Scientist: The target is the response regulator receiver domain-containing protein from Neorhizobium alkalisoli.

Target sequence: MSREAWGTSMLHDKTILLVDDQALIVLELATTLEDAGADVVTFGNAPEALAWLQATTPSAAVLDYRVGADTSASIAKTLSERGVPVLFYSGMVDLAHLPDELLAHEWLNKPSSPEDLIARLQALTA

Starting nanobody, numbered sequentially: QVQLVESGGGLVQVGGSLRLSCVVSGSDGKLLLIGWYRQAPGKRREMVADINIDGRKIYAGSVKGRFTISRDNAKKTSYLQMNNVKPEDTGVYYCRLLQDYLYWGQGTQVTVSS

All structures and binding outcomes here are computed, not measured.

The first mutant is L33T/R96K. The binder's L33, in CDR1, rests against target L95 and W107, while its R96, in CDR3, hydrogen-bonds to target N109 near R120. Is this mutant predicted to bind more strongly?

Colleague: No, it appears to bind far more weakly, so the starting design remains the baseline. No reliable binding pose emerges, leaving no contacts to explain the loss.

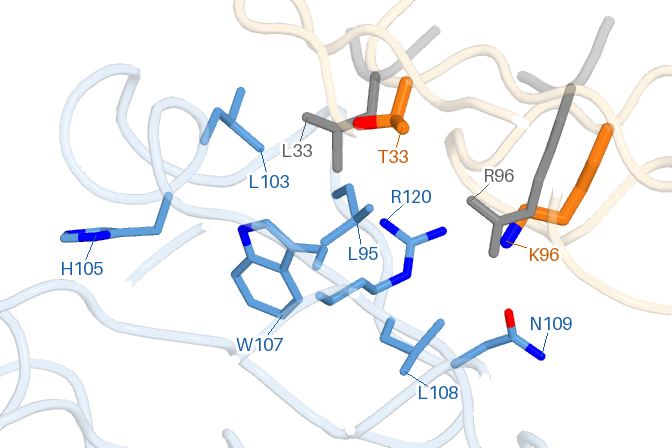
R96K and L33T near target L95, W107 and N109, with old side chains gray, new ones orange and target residues blue. Throughout, dashed lines are the polar contacts of just the one model drawn; the text goes by what most predictions agree on, which may be fewer bonds.

Scientist: D50E/R56S changes CDR2, where D50 forms a salt bridge with target R120 and R56 hydrogen-bonds to the backbone of target A104. Does predicted binding go down?

Colleague: Yes, sharply, and the binder's placement becomes uncertain. The longer glutamate may fit poorly beside the target's acidic E106, but either edit could be responsible.

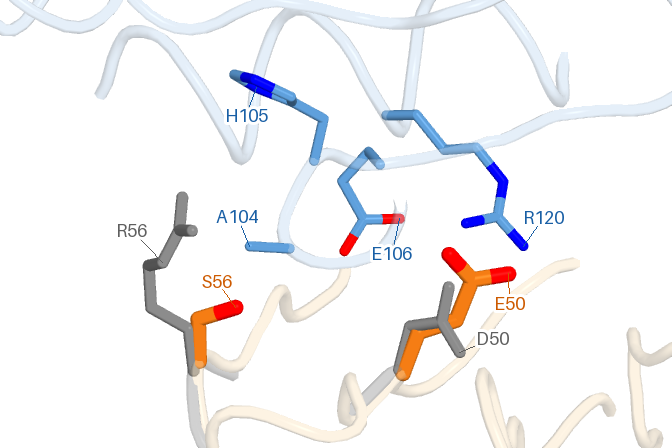
D50E and R56S laid onto the earlier pose, near target A104, E106 and R120.

Scientist: The binder's D54, also in CDR2, lies against target A104. Is D54L a predicted improvement or a regression?

Colleague: An improvement, and it joins the baseline. Leucine touches the same alanine, whose methyl group probably suits a nonpolar neighbour better than a charged one.

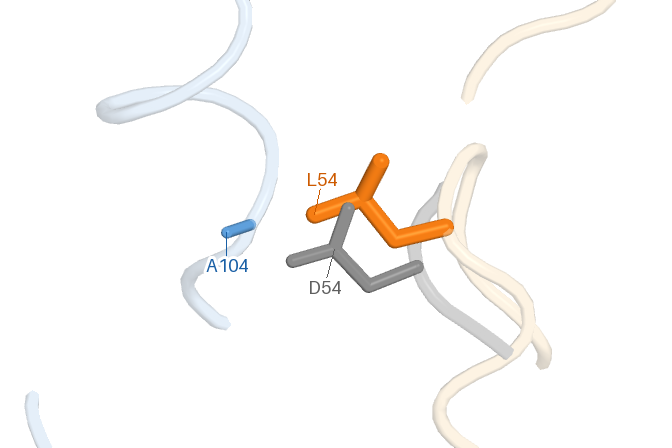
D54L beside target A104.

Scientist: In CDR3, R96 hydrogen-bonds to target N109, and Q99 pairs backbone to backbone with target L95. Is R96Q/Q99H expected to hold the target more firmly?

Colleague: No, far less firmly, with no dependable pose. Both mutants replacing R96 fare badly, suggesting that the arginine matters, though neither changes it alone.

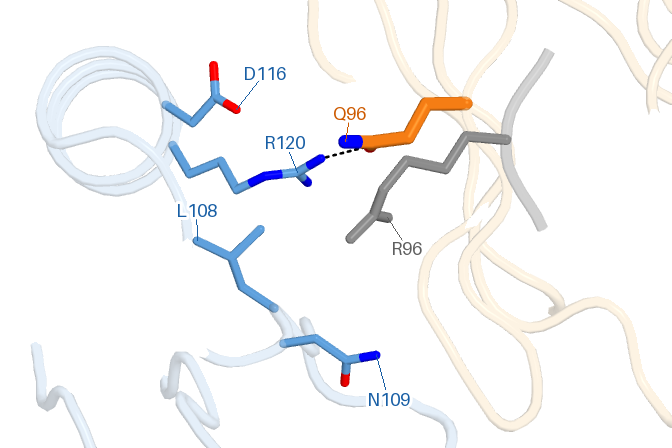
R96Q near target N109, D116 and R120.

Scientist: Next is L33Q/D100G. Binder L33 contacts target L95 and W107, and the binder's D100, in CDR3, grazes target M92 and D94. Is predicted binding stronger?

Colleague: Yes, it appears stronger, and both edits carry forward. Q33 still lies against target W107 and adds hydrogen bonds to its backbone and to E106. G100 only brushes target V93 and L95. The new bonds may help, as may removing an acid near target D94.

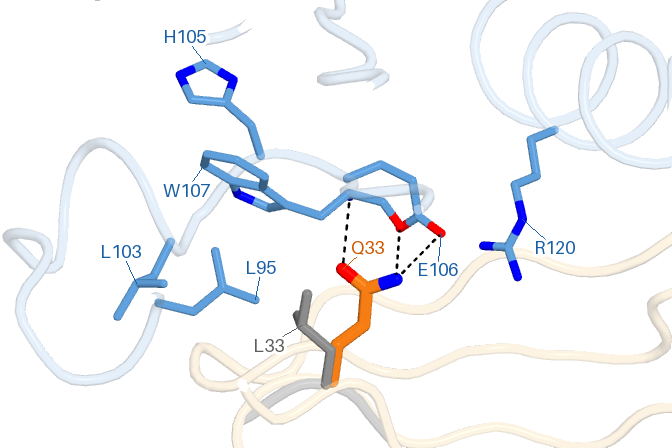
L33Q near target L95, E106 and W107.

Scientist: In CDR2, I53 sits against target L103. After I53R, does modelled binding fall?

Colleague: No, it stays about level, and the edit is not kept. R53 forms a salt bridge with the target's D100, which binder L54 now touches, and binder N52 bonds to the backbone of target L103. These gains may merely offset the lost hydrophobic contact.

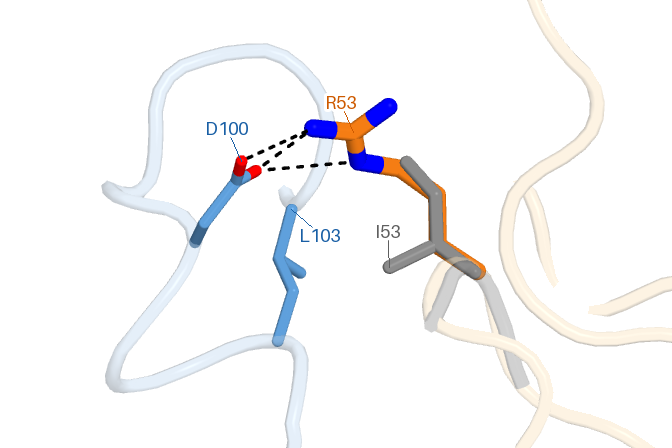
I53R near target D100 and L103.

Scientist: The binder's L102, in CDR3, hardly reaches target N109. Is L102Q a computed improvement or a regression?

Colleague: Neither; it performs on par, so the baseline stands. Binder Q102 and L98 both settle against N109, apparently to little benefit.

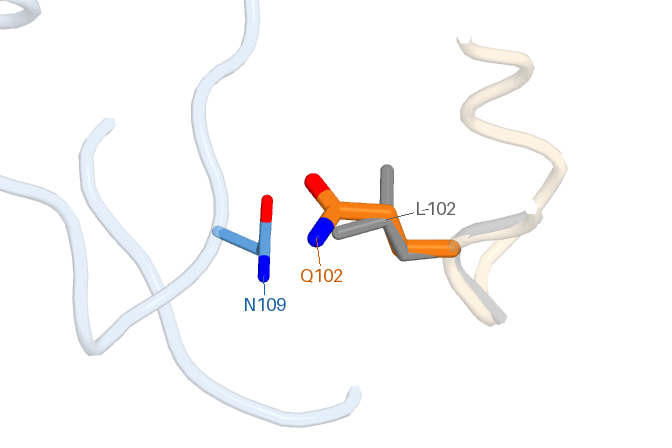
L102Q beside target N109.

Scientist: Now take L32I/K57P/G100M/L102Q. In CDR1, L32 touches target L95 and A96; in CDR2, K57 has no consistent partner. Binder G100 skims target V93 and L95, and binder L102 skims N109. Is the predicted grip firmer?

Colleague: Yes, firmer, and all four enter the baseline. I32 contacts target L95 and L103, M100 covers target M92 and D94, and P57 has no steady contact. Binder Q102 and L98 meet target N109, and binder D50 presses against R120. Methionine's added reach plausibly helps, but no edit can take individual credit, and L102Q alone made little difference.

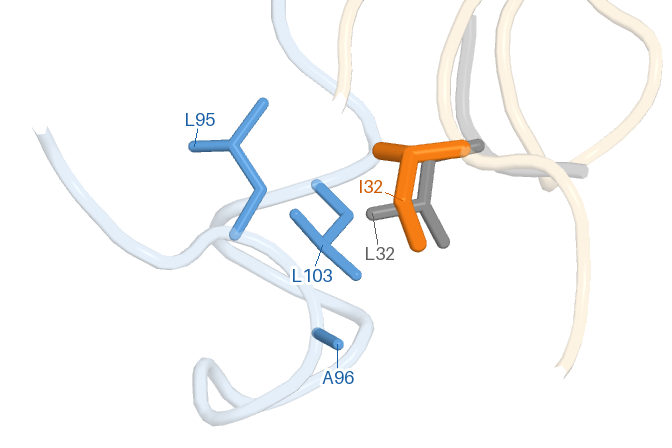
L32I near target L95, A96 and L103.

Scientist: In CDR2, N52 touches target A104 and hydrogen-bonds to its backbone; in CDR3, Y101 leans on target M92. Does N52K/Y101R lower predicted binding?

Colleague: Yes, it goes down. K52 touches target A104 and H105 and forms a salt bridge with E106, but the backbone bond disappears, and R101 finds no stable partner. Those losses may outweigh the new charge pair.

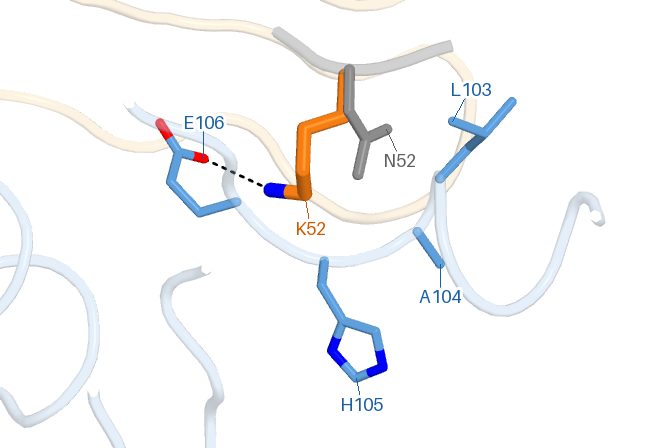
N52K near target A104, H105 and E106.

Scientist: Q33Y/Y101L replaces the glutamine bonded to target E106 and the W107 backbone, and the tyrosine on target M92. Is that a predicted improvement or a regression?

Colleague: A regression. L101 retains target M92 and Y33 retains W107, but glutamine's hydrogen bonds give way to bonding with the backbone of target H105. Binder Q102 shifts from packing to hydrogen bonding with N109. Losing Q33's bonds is a plausible cause.

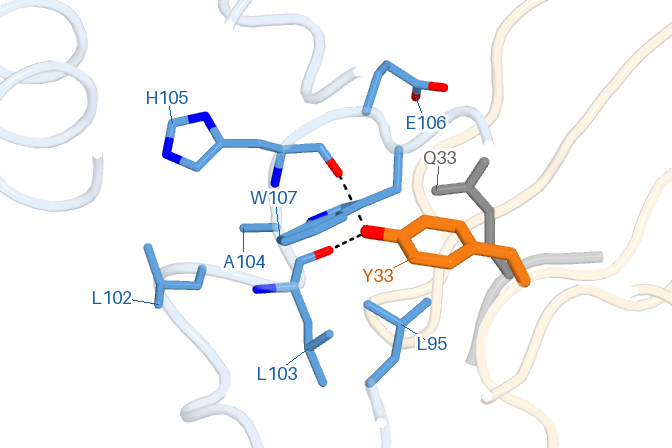
Q33Y near target H105, E106 and W107.

Scientist: In CDR3, L98 nestles among target L95, W107 and N109. Does L98W leave the target more firmly bound in the prediction?

Colleague: No, less firmly. Tryptophan keeps those partners and adds target L108, while binder D50 loses its packing against target R120. The bulky ring may nudge the binder out of position.

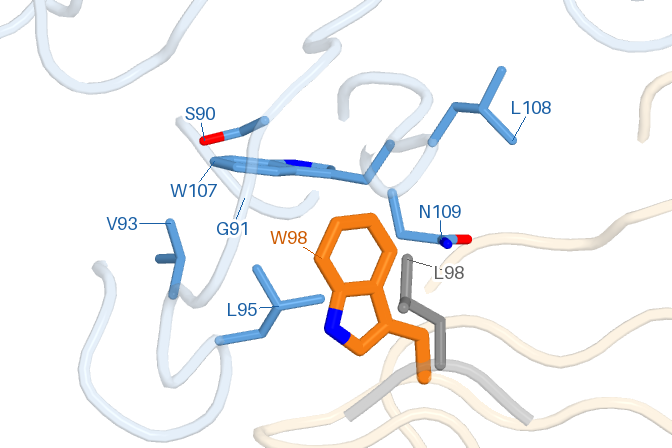
L98W among target L95, W107, L108 and N109.

Scientist: Consider D50I/L54Y/L98Y/Y101R. Binder D50 pairs with target R120, L54 touches target A104, L98 meets target L95, W107 and N109, and Y101 meets target M92. Is stronger binding predicted?

Colleague: No, it appears far weaker, without a trustworthy pose to inspect. Removing the salt bridge and enlarging residue 98 could both contribute.

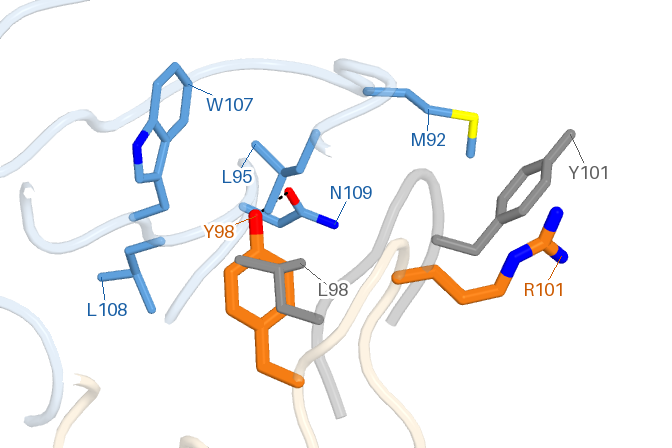
L98Y and Y101R near target M92, L95, W107 and N109.

Scientist: Binder Q33 bonds to target E106 and W107, while I58, in CDR2, touches target E106, R120 and A123. Does computed binding drop with Q33W/I58L?

Colleague: Yes, steeply. W33 lies against target H105, E106 and W107 without glutamine's hydrogen bonds, and L58 additionally reaches target L124. Binder N52 and L54 gain contacts, but M47 and D50 lose packing against target A119 and R120, respectively. Lost bonds and added bulk may together unsettle the fit.

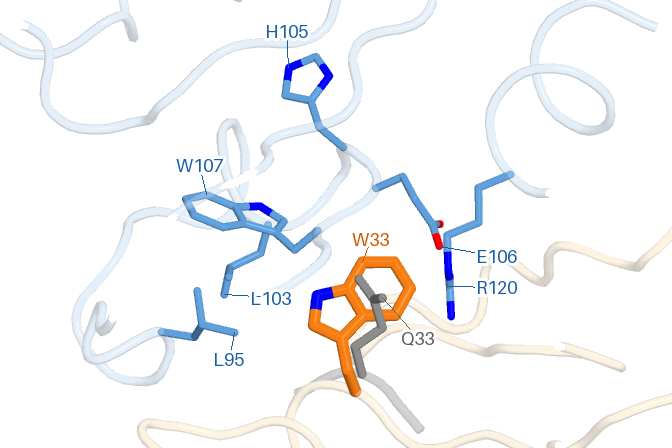
Q33W near target H105, E106 and W107.

Scientist: What about I32L/Q33L/I58L/M100S? I32 touches target L95 and L103, Q33 bonds to target E106 and W107, I58 meets target E106, R120 and A123, and M100 covers target M92 and D94. Is an improvement or a regression expected?

Colleague: A regression. L32 trades target L103 for A96, L33 keeps only packing with target W107, L58 adds target L124, and S100 hydrogen-bonds to target D94. Binder K30 gains a salt bridge with target D100, but the binder loses R44's bridge to E115, R96's bond to N109 and D50's packing against R120. The cost may be spread across these changes.

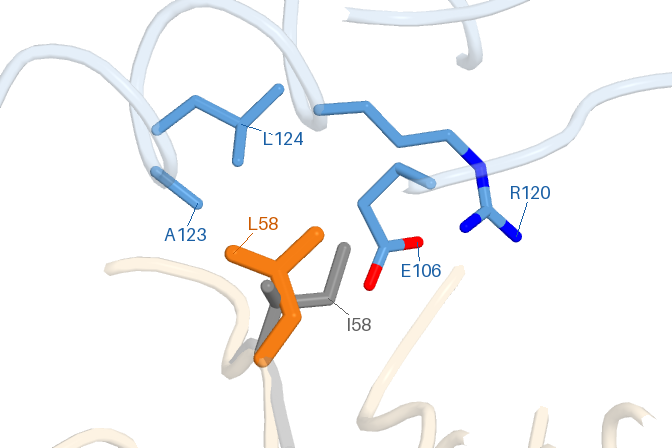
I58L near target E106, R120, A123 and L124.

Scientist: L98V shortens the binder leucine lying against target L95, W107 and N109. Is the modelled hold firmer?

Colleague: No, less firm. Valine only grazes target L95 and N109, and binder R96 loses its bond to N109. Valine is probably too short to fill the space.

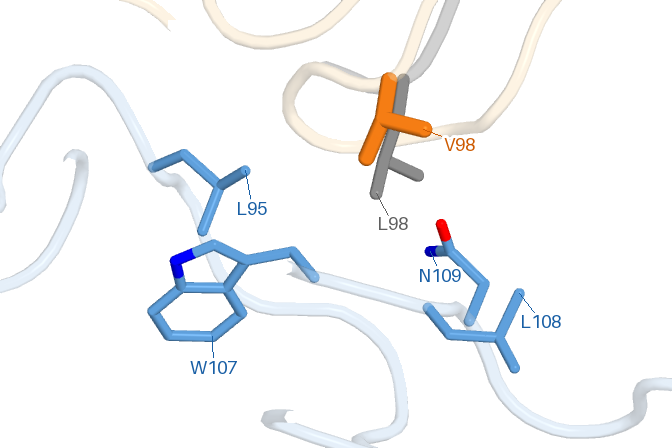
L98V near target L95, W107 and N109.

Scientist: In L54E/L98F/Y101R/Q102R, the old L54 touches target A104, L98 touches target L95, W107 and N109, Y101 touches target M92, and Q102 touches target N109. Is this mutant predicted to bind more strongly?

Colleague: No, far more weakly. E54 and F98 keep the same partners, and R102 adds a hydrogen bond to the backbone of target P111, but binder residues 100 and 101 both let go of target M92. That loss, an acid beside target A104 and a ring at binder position 98 may all count.

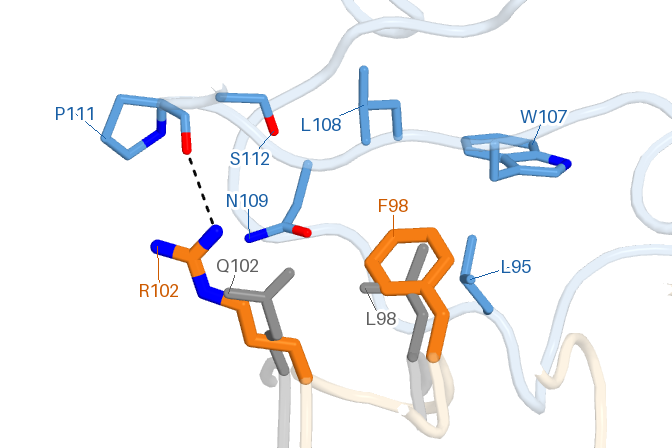
L98F and Q102R near target L95, W107, N109 and P111.

Scientist: Which design comes out best overall?

Colleague: The baseline carrying L32I/L33Q/D54L/K57P/D100M/L102Q. Its interface is confidently modelled, and its predicted binding is far better than the starting design's.

Final sequence: QVQLVESGGGLVQVGGSLRLSCVVSGSDGKLIQIGWYRQAPGKRREMVADINILGRPIYAGSVKGRFTISRDNAKKTSYLQMNNVKPEDTGVYYCRLLQMYQYWGQGTQVTVSS

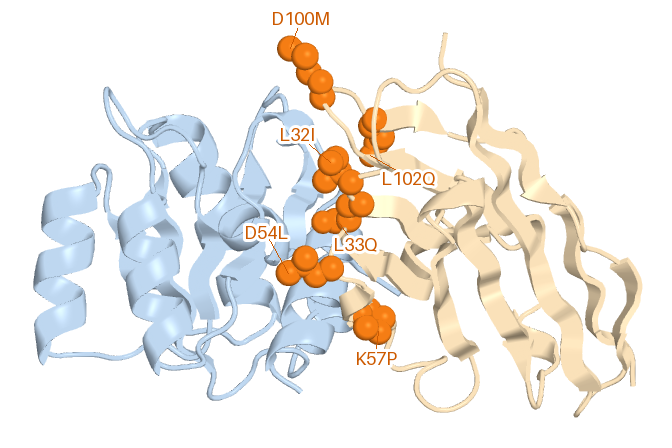
The whole final complex, with the target pale blue, the binder pale orange and side chains that differ from the start as orange spheres.

Scientist: What does this target want from a binder?

Colleague: The predictions favor well-sized nonpolar side chains supported by hydrogen bonds. Single edits give the clearest evidence: leucine beats aspartate at binder position 54, against target A104, and beats both valine and tryptophan at 98, against target L95 and W107.

Combined edits more tentatively support glutamine at 33 for target E106 and the W107 backbone, asparagine at 52 for the target's A104 backbone, aspartate at 50 for target R120, and arginine at 96 for target N109. Methionine at 100 and tyrosine at 101 cover target M92. Framework residues Y37, R44 and M47 meet the target helix bearing E115, D116 and R120, though their importance is untested.

The predictions favor avoiding aromatic rings at 33 and 98 and arginine at 101, since every mutant carrying one fares worse. They also favor preserving the existing fit over simply adding a salt bridge or a larger side chain.